Engineer: Our nanobody covers a helical surface of the PTS system cellobiose-specific IIA component from Erysipelotrichaceae.

The target sequence is: MNEVDLTQKIEQRLLMIVAHAGDANAKVFDAIDEYESGDTERAYAILDEAQKELLIAHRSQYELMNEEAQGEEIVPSILMIHAMDICMNAANSIQYTKRLIALLETKK

The starting nanobody is: EVQLVESGGGLVQPGRSLTLSCAASGFTVSDYIMGWYRQAPGKQRELVAAILKDITYYADSVKGRFTISRDNAKNSIYLQMNSLRPEDTALYYCAALGSGTARMYWGQGTQVTVSS

Here is the predicted structure of the unmutated complex.
Amino acid sequence: MNEVDLTQKIEQRLLMIVAHAGDANAKVFDAIDEYESGDTERAYAILDEAQKELLIAHRSQYELMNEEAQGEEIVPSILMIHAMDICMNAANSIQYTKRLIALLETKK
Amino acid sequence: EVQLVESGGGLVQPGRSLTLSCAASGFTVSDYIMGWYRQAPGKQRELVAAILKDITYYADSVKGRFTISRDNAKNSIYLQMNSLRPEDTALYYCAALGSGTARMYWGQGTQVTVSS
């Protein structure tokens, strides 16, 4: 595999990571909307779906980390930084929202 | 004001083709990660294809059959869907993800129904 082909495959993987993680984060806002409308079970179900989608992106992150640990030269790029940021944002968003819903439920 | 408007959906027979269009306003499509997502009844929304500049990604279920493209002059993206199958039946959404943000912008969706 030549250098151009390797670069293109990494960029395609990064684009996939951002697209999945972005949608996972969008699902968190859908869950908040469902909670506001009174459907707590639906809100948790959507958060579970967001977590499942984020795992697709996380698996690709892990594969990149493993390749770097095995000596692959992975040059940082703006797309790579953005992909990692979006993944961490989605993970944090899911965790915070689950915690906030649980807290609000105890105050009922 | 950011808007995404999908068009081109319809009822088609298996094996036929459709082209979906998504016209954007309020931002420049070449500056955003753009994507097509779909949601079939009773299923979660799933990524179909994405594009940034000349980089593209396709879900395995559509690779080789679908092509995403961008026309900067029309500020639009397209999804060429060939060899359509009943399992491609879904509401198709255009989406944009801004640089440096986690916010996604969504269109209202265009229905694609593949049945004999």
């Amino acid at each position: 595999m030549n250098e151009v082909d390797l670069t293109q495959k990494i960029e395609q993987r990064l684009l996939m990571i951002v697209a999945h993680a972005g949608d996972a984060n969008a699902k968190v806002f859908d869950a908040i909307d469902e909670y506001e409308s009174g459907d707590t079970e639906r809100a948790y179900a959507i958060l579970d779906e967001a977590q499942k989608e984020l795992l697709i992106a996380h698996r690709s992150q892990y594969e990149l980390m493993n390749e770097e640990a095995q000596g692959e030269e992975i040059v940082p790029s703006i797309l790579m930084i953005h992909a990692m940021d979006i993944c961490m944002n989605a993970a944090n968003s899911i965790q915070y929202t689950k915690r906030l819903i649980a807290l609000l439920e105890t105050k009922k | 004001e950011v808007q995404l408007v999908e068009s081109g959906g319809g009822l088609v027979q298996p094996g036929r083709s459709l082209t979906l269009s998504c016209a954007a306003s309020g931002f420049t499509v070449s500056d955003y990660i753009m994507g097509w997502y779909r949601q079939a009844p009773g299923k979660q929304r799933e990524l179909v294809a994405a594009i940034l500049k000349d980089i593209t990604y396709y879900a395995d279920s559509v690779k080789g059959r679908f092509t995403i493209s961008r026309d900067n002059a029309k500020n639009s993206i397209y999804l060429q869907m060939n060899s359509l199958r009943p399992e491609d039946t879904a509401l198709y959404y255009c989406a944009a993800l801004g640089s440096g943000t986690a916010r996604m912008y969504w269109g209202q969706g265009t229905q694609v129904t593949v049945s004999s």

What does that surface offer?

Analyst: The target presents a nonpolar patch of Leu15, Met16, Val18 and Ala19, flanked by polar Gln12 and acidic Asp23 and Asp30. The binder covers it with both CDR loops and framework. Numbering runs sequentially along each chain, without an antibody scheme. All structures and outcomes here are computed predictions, not measurements. Each trial is compared with the template, the best design so far.

Engineer: Is the Leu52Ile+Ile55Leu variant predicted to be the better binder?

Analyst: No, it is predicted to be far worse. In the template's CDR2, Leu52 grazes target Leu15 and Leu79, while Ile55 rests against target Glu11, Gln12 and Leu15. Both substitutions only move a branch point, but the variant cannot be placed reliably, so contacts offer no explanation.

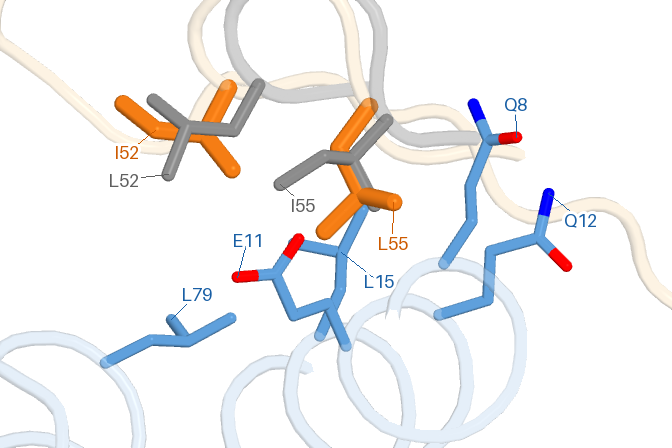
Leu52Ile+Ile55Leu near target Glu11, Gln12, Leu15 and Leu79, with old side chains gray, new ones orange and target residues blue. In every panel, a dashed line is a polar contact in that particular model; only those that persist from model to model count as bonds in the text.

Engineer: What consequence does Ala102Leu+Met104Leu have for binding?

Analyst: Predicted binding becomes much weaker. In CDR3, Ala102 makes a backbone hydrogen bond to target Asn25, and Met104 lies against target Gly22 and Asp23. A flexible methionine may fit there better than a branched leucine, but the variant's position is uncertain and either substitution could be responsible.

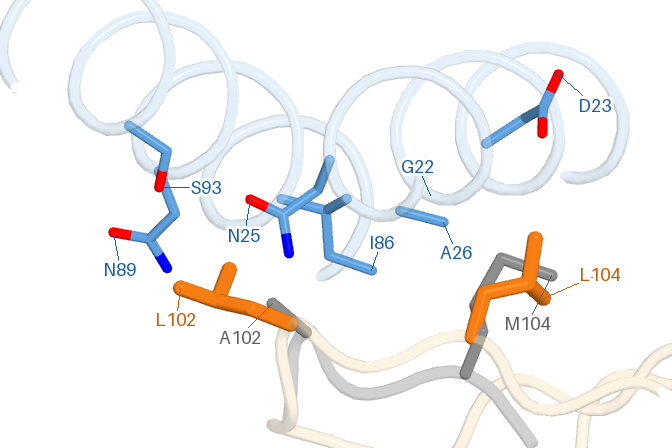
Ala102Leu+Met104Leu near target Gly22, Asp23, Asn25 and Ala26.

Engineer: Assuming Leu52Gly+Tyr57Arg were built, would it beat the template?

Analyst: Probably not; it is expected to fall far short. Glycine removes the side chain beside target Leu15 and Leu79, and arginine puts a charge where CDR2's Tyr57 meets target Leu15 and Met16. Either might disrupt nonpolar packing, though no dependable structure shows how.

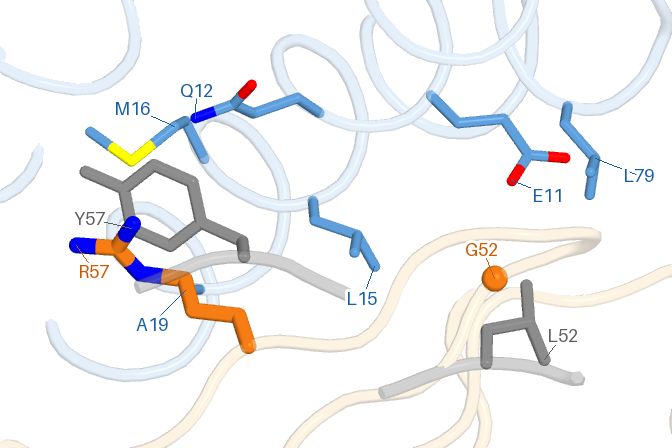
Leu52Gly+Tyr57Arg near target Leu15, Met16 and Leu79.

Engineer: Is Tyr57Ile+Ala102Gln predicted to bind better?

Analyst: Yes, predicted better, and it becomes the template. Ile57 keeps the tyrosine's contacts with target Leu15 and Met16 and adds Gln12. The longer Gln102 gives up the backbone bond to target Asn25 but reaches Ile86 and Asn89. Binder Leu52 also settles against target Leu15. Neither substitution can be credited alone.

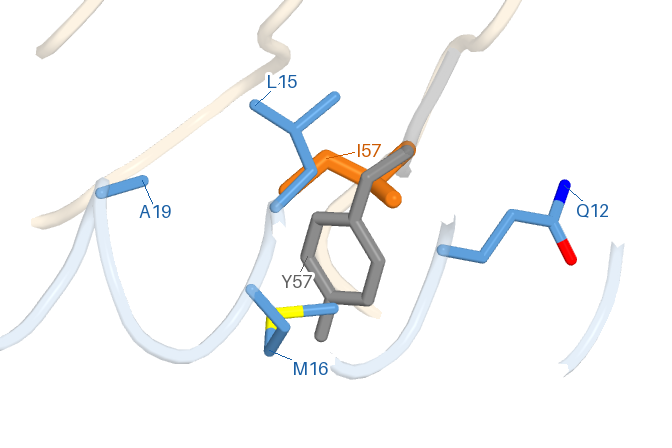
Tyr57Ile near target Gln12, Leu15, Met16 and Ala19.

Engineer: What does Leu52Tyr+Ser99Leu do to binding?

Analyst: Modelled binding becomes stronger, and both substitutions join the template. Tyr52 covers target Leu15 and Leu79, as leucine does. In CDR3, Ser99 only brushes target His82, whereas Leu99 packs against it and adds a backbone hydrogen bond to it. More buried nonpolar surface may help, though each substitution's share is unknown.

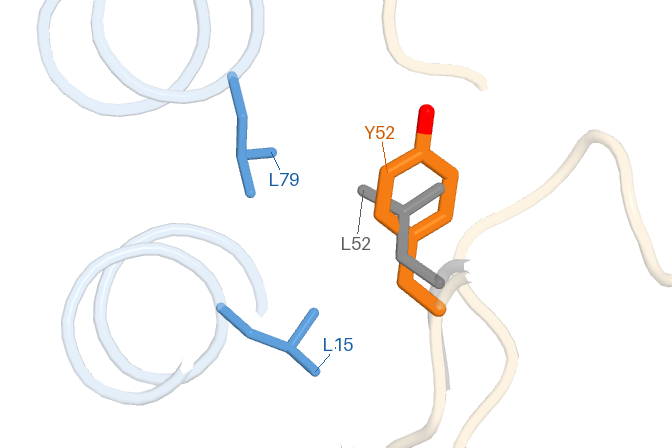
Leu52Tyr near target Leu15 and Leu79.

Engineer: If Leu97Asp were built, would it outdo the template?

Analyst: Probably not; they are predicted to be even, so the template stays. CDR3's Leu97 skims target Val18 and Ile86, while aspartate hydrogen-bonds to target His82. Binder Gln102 trades target Ile86 for a backbone bond to Asn25, and binder Met104 leaves target Asp23. These gains and losses may cancel.

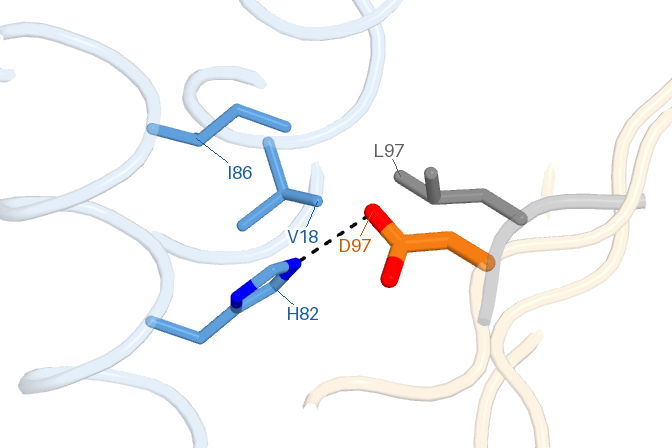
Leu97Asp near target Val18, His82 and Ile86.

Engineer: Is Tyr58Glu+Met104His predicted to be the better binder?

Analyst: No, predicted far worse. Position 58 in CDR2 hardly reaches target Met16 with either side chain. His104 keeps target Gly22 but loses Asp23. Binder Leu99 loses its bond to target His82, although binder Arg103 gains target Phe29. The rigid ring may displace CDR3, but the added negative charge could also matter.

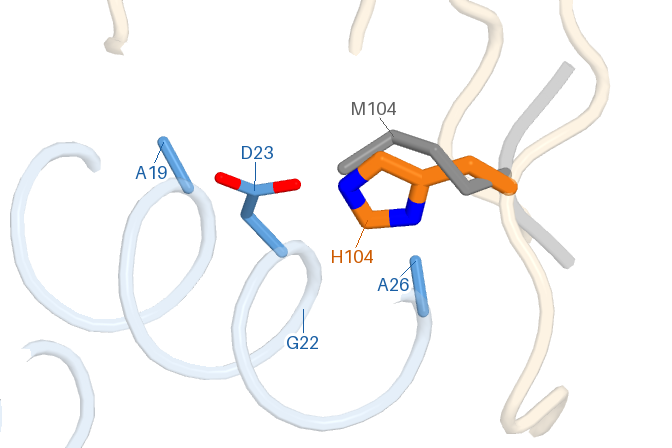
Met104His near target Ala19, Gly22, Desired Asp23 and Ala26.

Engineer: What consequence does Ile57Asn have?

Analyst: Essentially none; predicted binding is unchanged, and Ile57 stays. Asparagine loses target Leu15 but keeps Gln12 and Met16, and hydrogen-bonds to the Gln12 backbone. Binder Tyr52 also leaves target Leu15, while binder Leu47 gains target Met16 and binder Gln102 bonds to target Asp85. The new contacts seem to offset the lost packing.

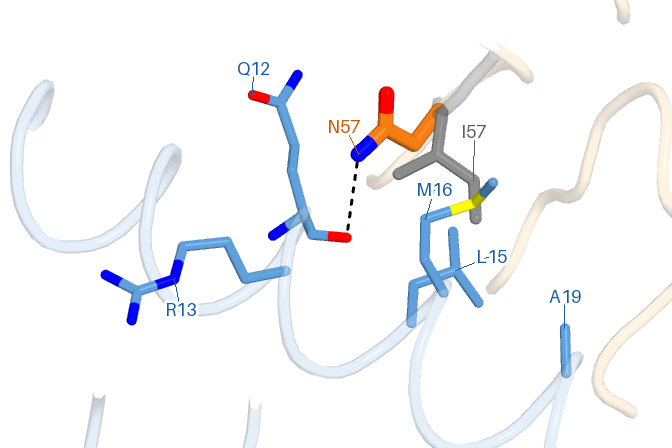
Ile57Asn near target Gln12, Leu15 and Met16.

Engineer: Assuming Tyr52Gly+Ile57Leu were made, would it beat the template?

Analyst: Probably not; it is predicted to trail by a wide margin. Gly52 loses target Leu79 and scarcely meets Leu15, while Leu57 loses target Gln12. Binder Ile55, Leu99 and Gln102 also lose interactions with target Leu15, His82 and Ile86, respectively. The tyrosine ring may therefore support the surrounding interface.

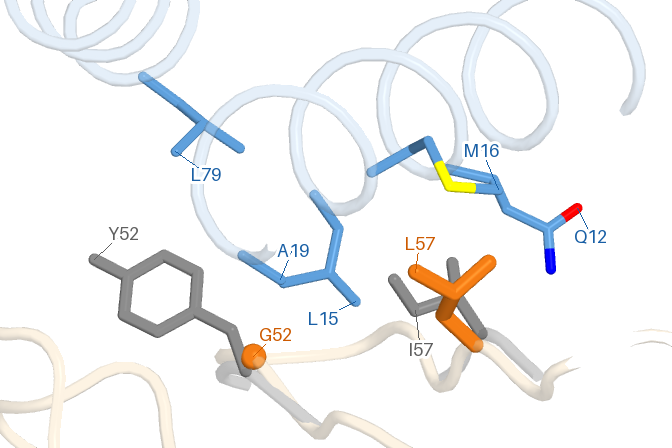
Tyr52Gly+Ile57Leu near target Gln12, Leu15, Met16 and Leu79.

Engineer: Is Ile57Leu alone predicted to bind better than the template?

Analyst: No, predicted worse, though less severely, suggesting that the glycine adds its own cost. Leu57 holds target Leu15 and Met16 but misses Gln12, which both isoleucine and asparagine reach, so shape may matter more than hydrophobicity. Binder Tyr52 loses target Leu15 and binder Arg45 its backbone bond to target Lys27, while binder Gln102 gains packing against target Asn89.

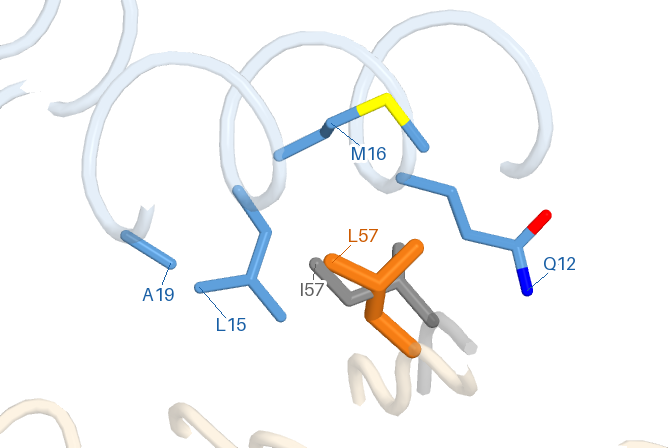
Ile57Leu near target Gln12, Leu15, Met16 and Ala19.

Engineer: How does Ile55Tyr+Ile57Leu affect binding?

Analyst: Computed binding becomes much weaker. Tyr55 lies against target Gln8 and Glu11, giving up isoleucine's hold on Gln12 and Leu15. Binder Leu57 again misses target Gln12, and binder Tyr52 leaves target Leu15. The drop exceeds that of Ile57Leu alone, so the ring probably fits poorly at 55.

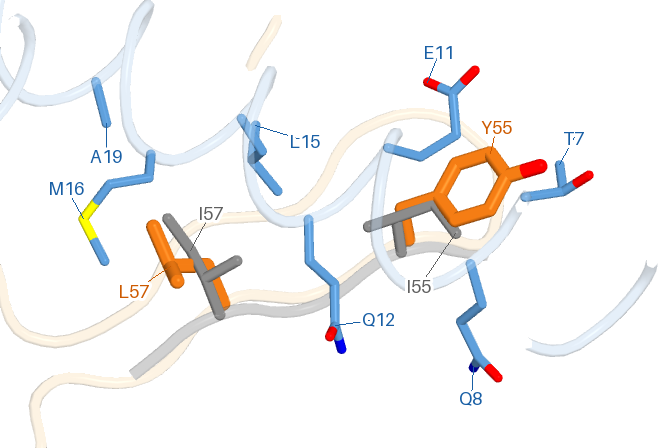
Ile55Tyr+Ile57Leu near target Gln8, Glu11, Gln12, Leu15 and Met16.

Engineer: Would Ile33Val, if built, beat the template?

Analyst: Most likely, yes; it is predicted better and becomes the template. This CDR1 residue touches target Leu15 and Val18 before and after, and binder Leu99 now reaches Val18 too. Trimming one carbon plausibly makes room for CDR3 to close in.

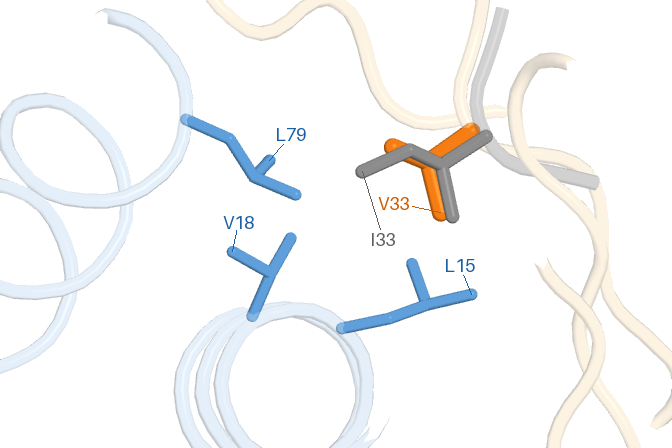
Ile33Val near target Leu15, Val18 and Leu79.

Engineer: Is Leu97Trp+Gln102Lys predicted to be the better binder?

Analyst: No, predicted worse. Trp97 keeps target Val18 and adds Gly22 and Ile86. Lys102 forms a salt bridge with target Asp85, replacing glutamine's packing against Ile86 and the hydrogen bond it now makes to Asn89. Binder Leu99 loses target Val18, perhaps crowded by tryptophan. The added contacts apparently do not repay those displaced.

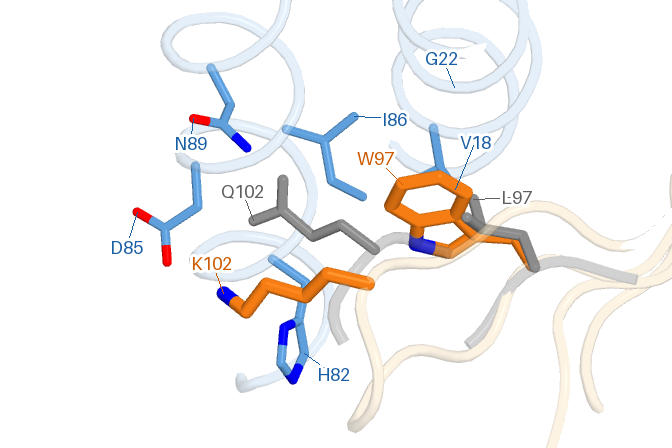
Leu97Trp+Gln102Lys near target Val18, Gly22, Asp85, Ile86 and Asn89.

Engineer: What consequence does Ile57Ser+Gln102Phe have?

Analyst: Predicted binding becomes weaker. Ser57 keeps isoleucine's partners and bonds to the backbone of target Gln12. Phe102 lies across target Asp85, Ile86 and Asn89 but cannot supply glutamine's hydrogen bond. Binder Tyr52, Thr56 and Leu99 lose interactions with target Leu15, Gln12 and Val18, respectively. Either substitution could carry the cost.

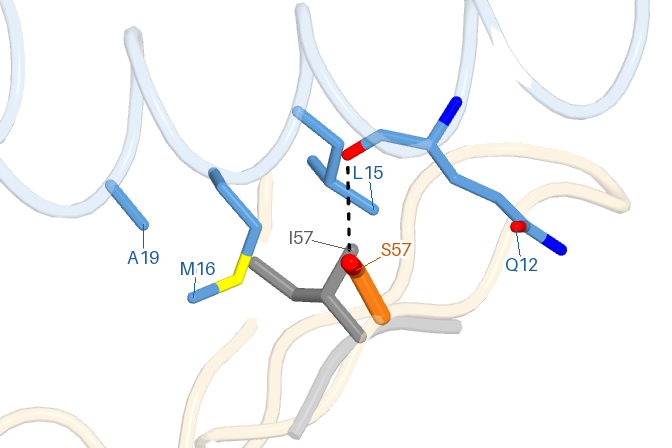
Ile57Ser near target Gln12, Leu15, Met16 and Ala19.

Engineer: Assuming Ile51Tyr were built, would it beat the template?

Analyst: Probably not; they are expected to be level, and Ile51 stays. Either side chain at this CDR2 position only grazes target Leu15, so the ring seems to add nothing to the interface.

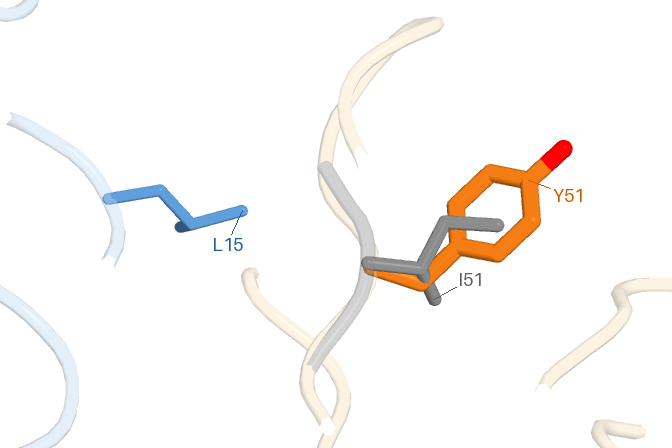
Ile51Tyr near target Leu15.

Engineer: Is Leu99Asn predicted to bind better?

Analyst: No, predicted worse. Leu99 sits against target Val18 and His82, with a backbone bond to the latter, whereas asparagine makes no lasting contact. Binder Leu97 shifts from target Val18 to Ile86 and binder Met104 leaves target Asp23, though binder Gln102 gains contacts with target Asn25 and Asn89. A polar amide seems poorly suited to covering valine and a histidine ring.

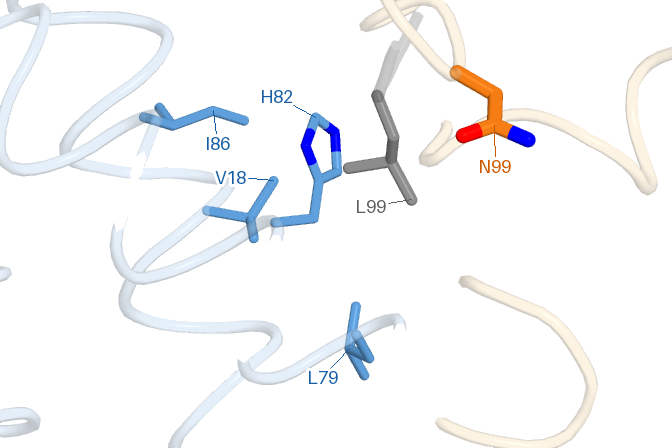
Leu99Asn near target Val18, Leu79, His82 and Ile86.

Engineer: What does Thr56Ile do to binding?

Analyst: Predicted binding is about unchanged, so Thr56 stays. This CDR2 residue bonds to target Gln12 through its backbone, which isoleucine does too. That probably explains the tolerance.

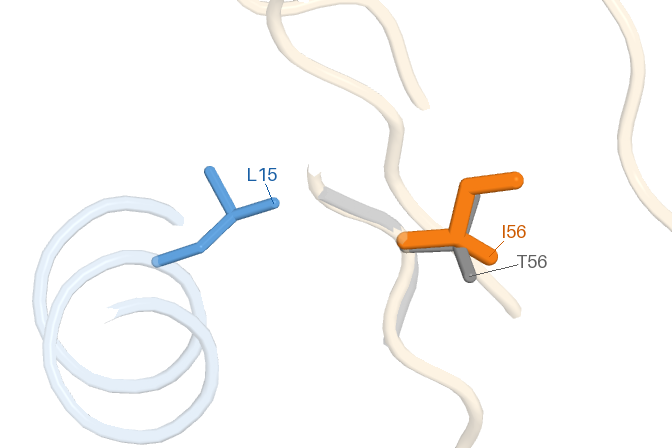
Thr56Ile near target Leu15.

Engineer: Which design ranks highest overall?

Analyst: The one carrying Ile33Val+Leu52Tyr+Tyr57Ile+Ser99Leu+Ala102Gln. It is predicted to bind far better than the start, with a confidently modelled interface.

Its sequence is: EVQLVESGGGLVQPGRSLTLSCAASGFTVSDYVMGWYRQAPGKQRELVAAIYKDITIYADSVKGRFTISRDNAKNSIYLQMNSLRPEDTALYYCAALGLGTQRMYWGQGTQVTVSS

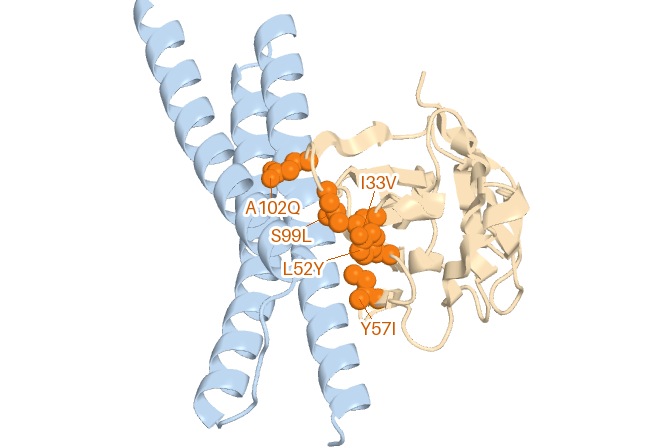
The whole final complex, with the target pale blue, the binder pale orange and side chains that differ from the start as orange spheres.

Engineer: What does this target want from a binder?

Analyst: The predictions favor closely fitted cover over target Leu15 and Val18. On the binder, that means a compact valine at 33, a substantial side chain such as tyrosine at 52, isoleucine at 55, and leucine at 99, which also reaches target His82. Position 57 does best with isoleucine or asparagine, both touching target Gln12 and Met16. Glutamine at 102 combines packing against target Ile86 with a bond to Asn89, and flexible methionine at 104 follows target Gly22, Asp23 and Ala26. The preferences at 52, 55, 102 and 104 rest on paired substitutions and are less certain.

The binder's framework contributes Tyr37, Gln44, Leu47 and Trp106, plus Arg45 with its salt bridges to target Asp23 and Asp30, although no trial varies them.

The predictions argue against leucine at 57 and asparagine at 99 and, more tentatively, against glycine at 52, tyrosine at 55 and replacing Gln102 or Met104. They favor side chains that fit their own site while leaving their neighbors' contacts intact.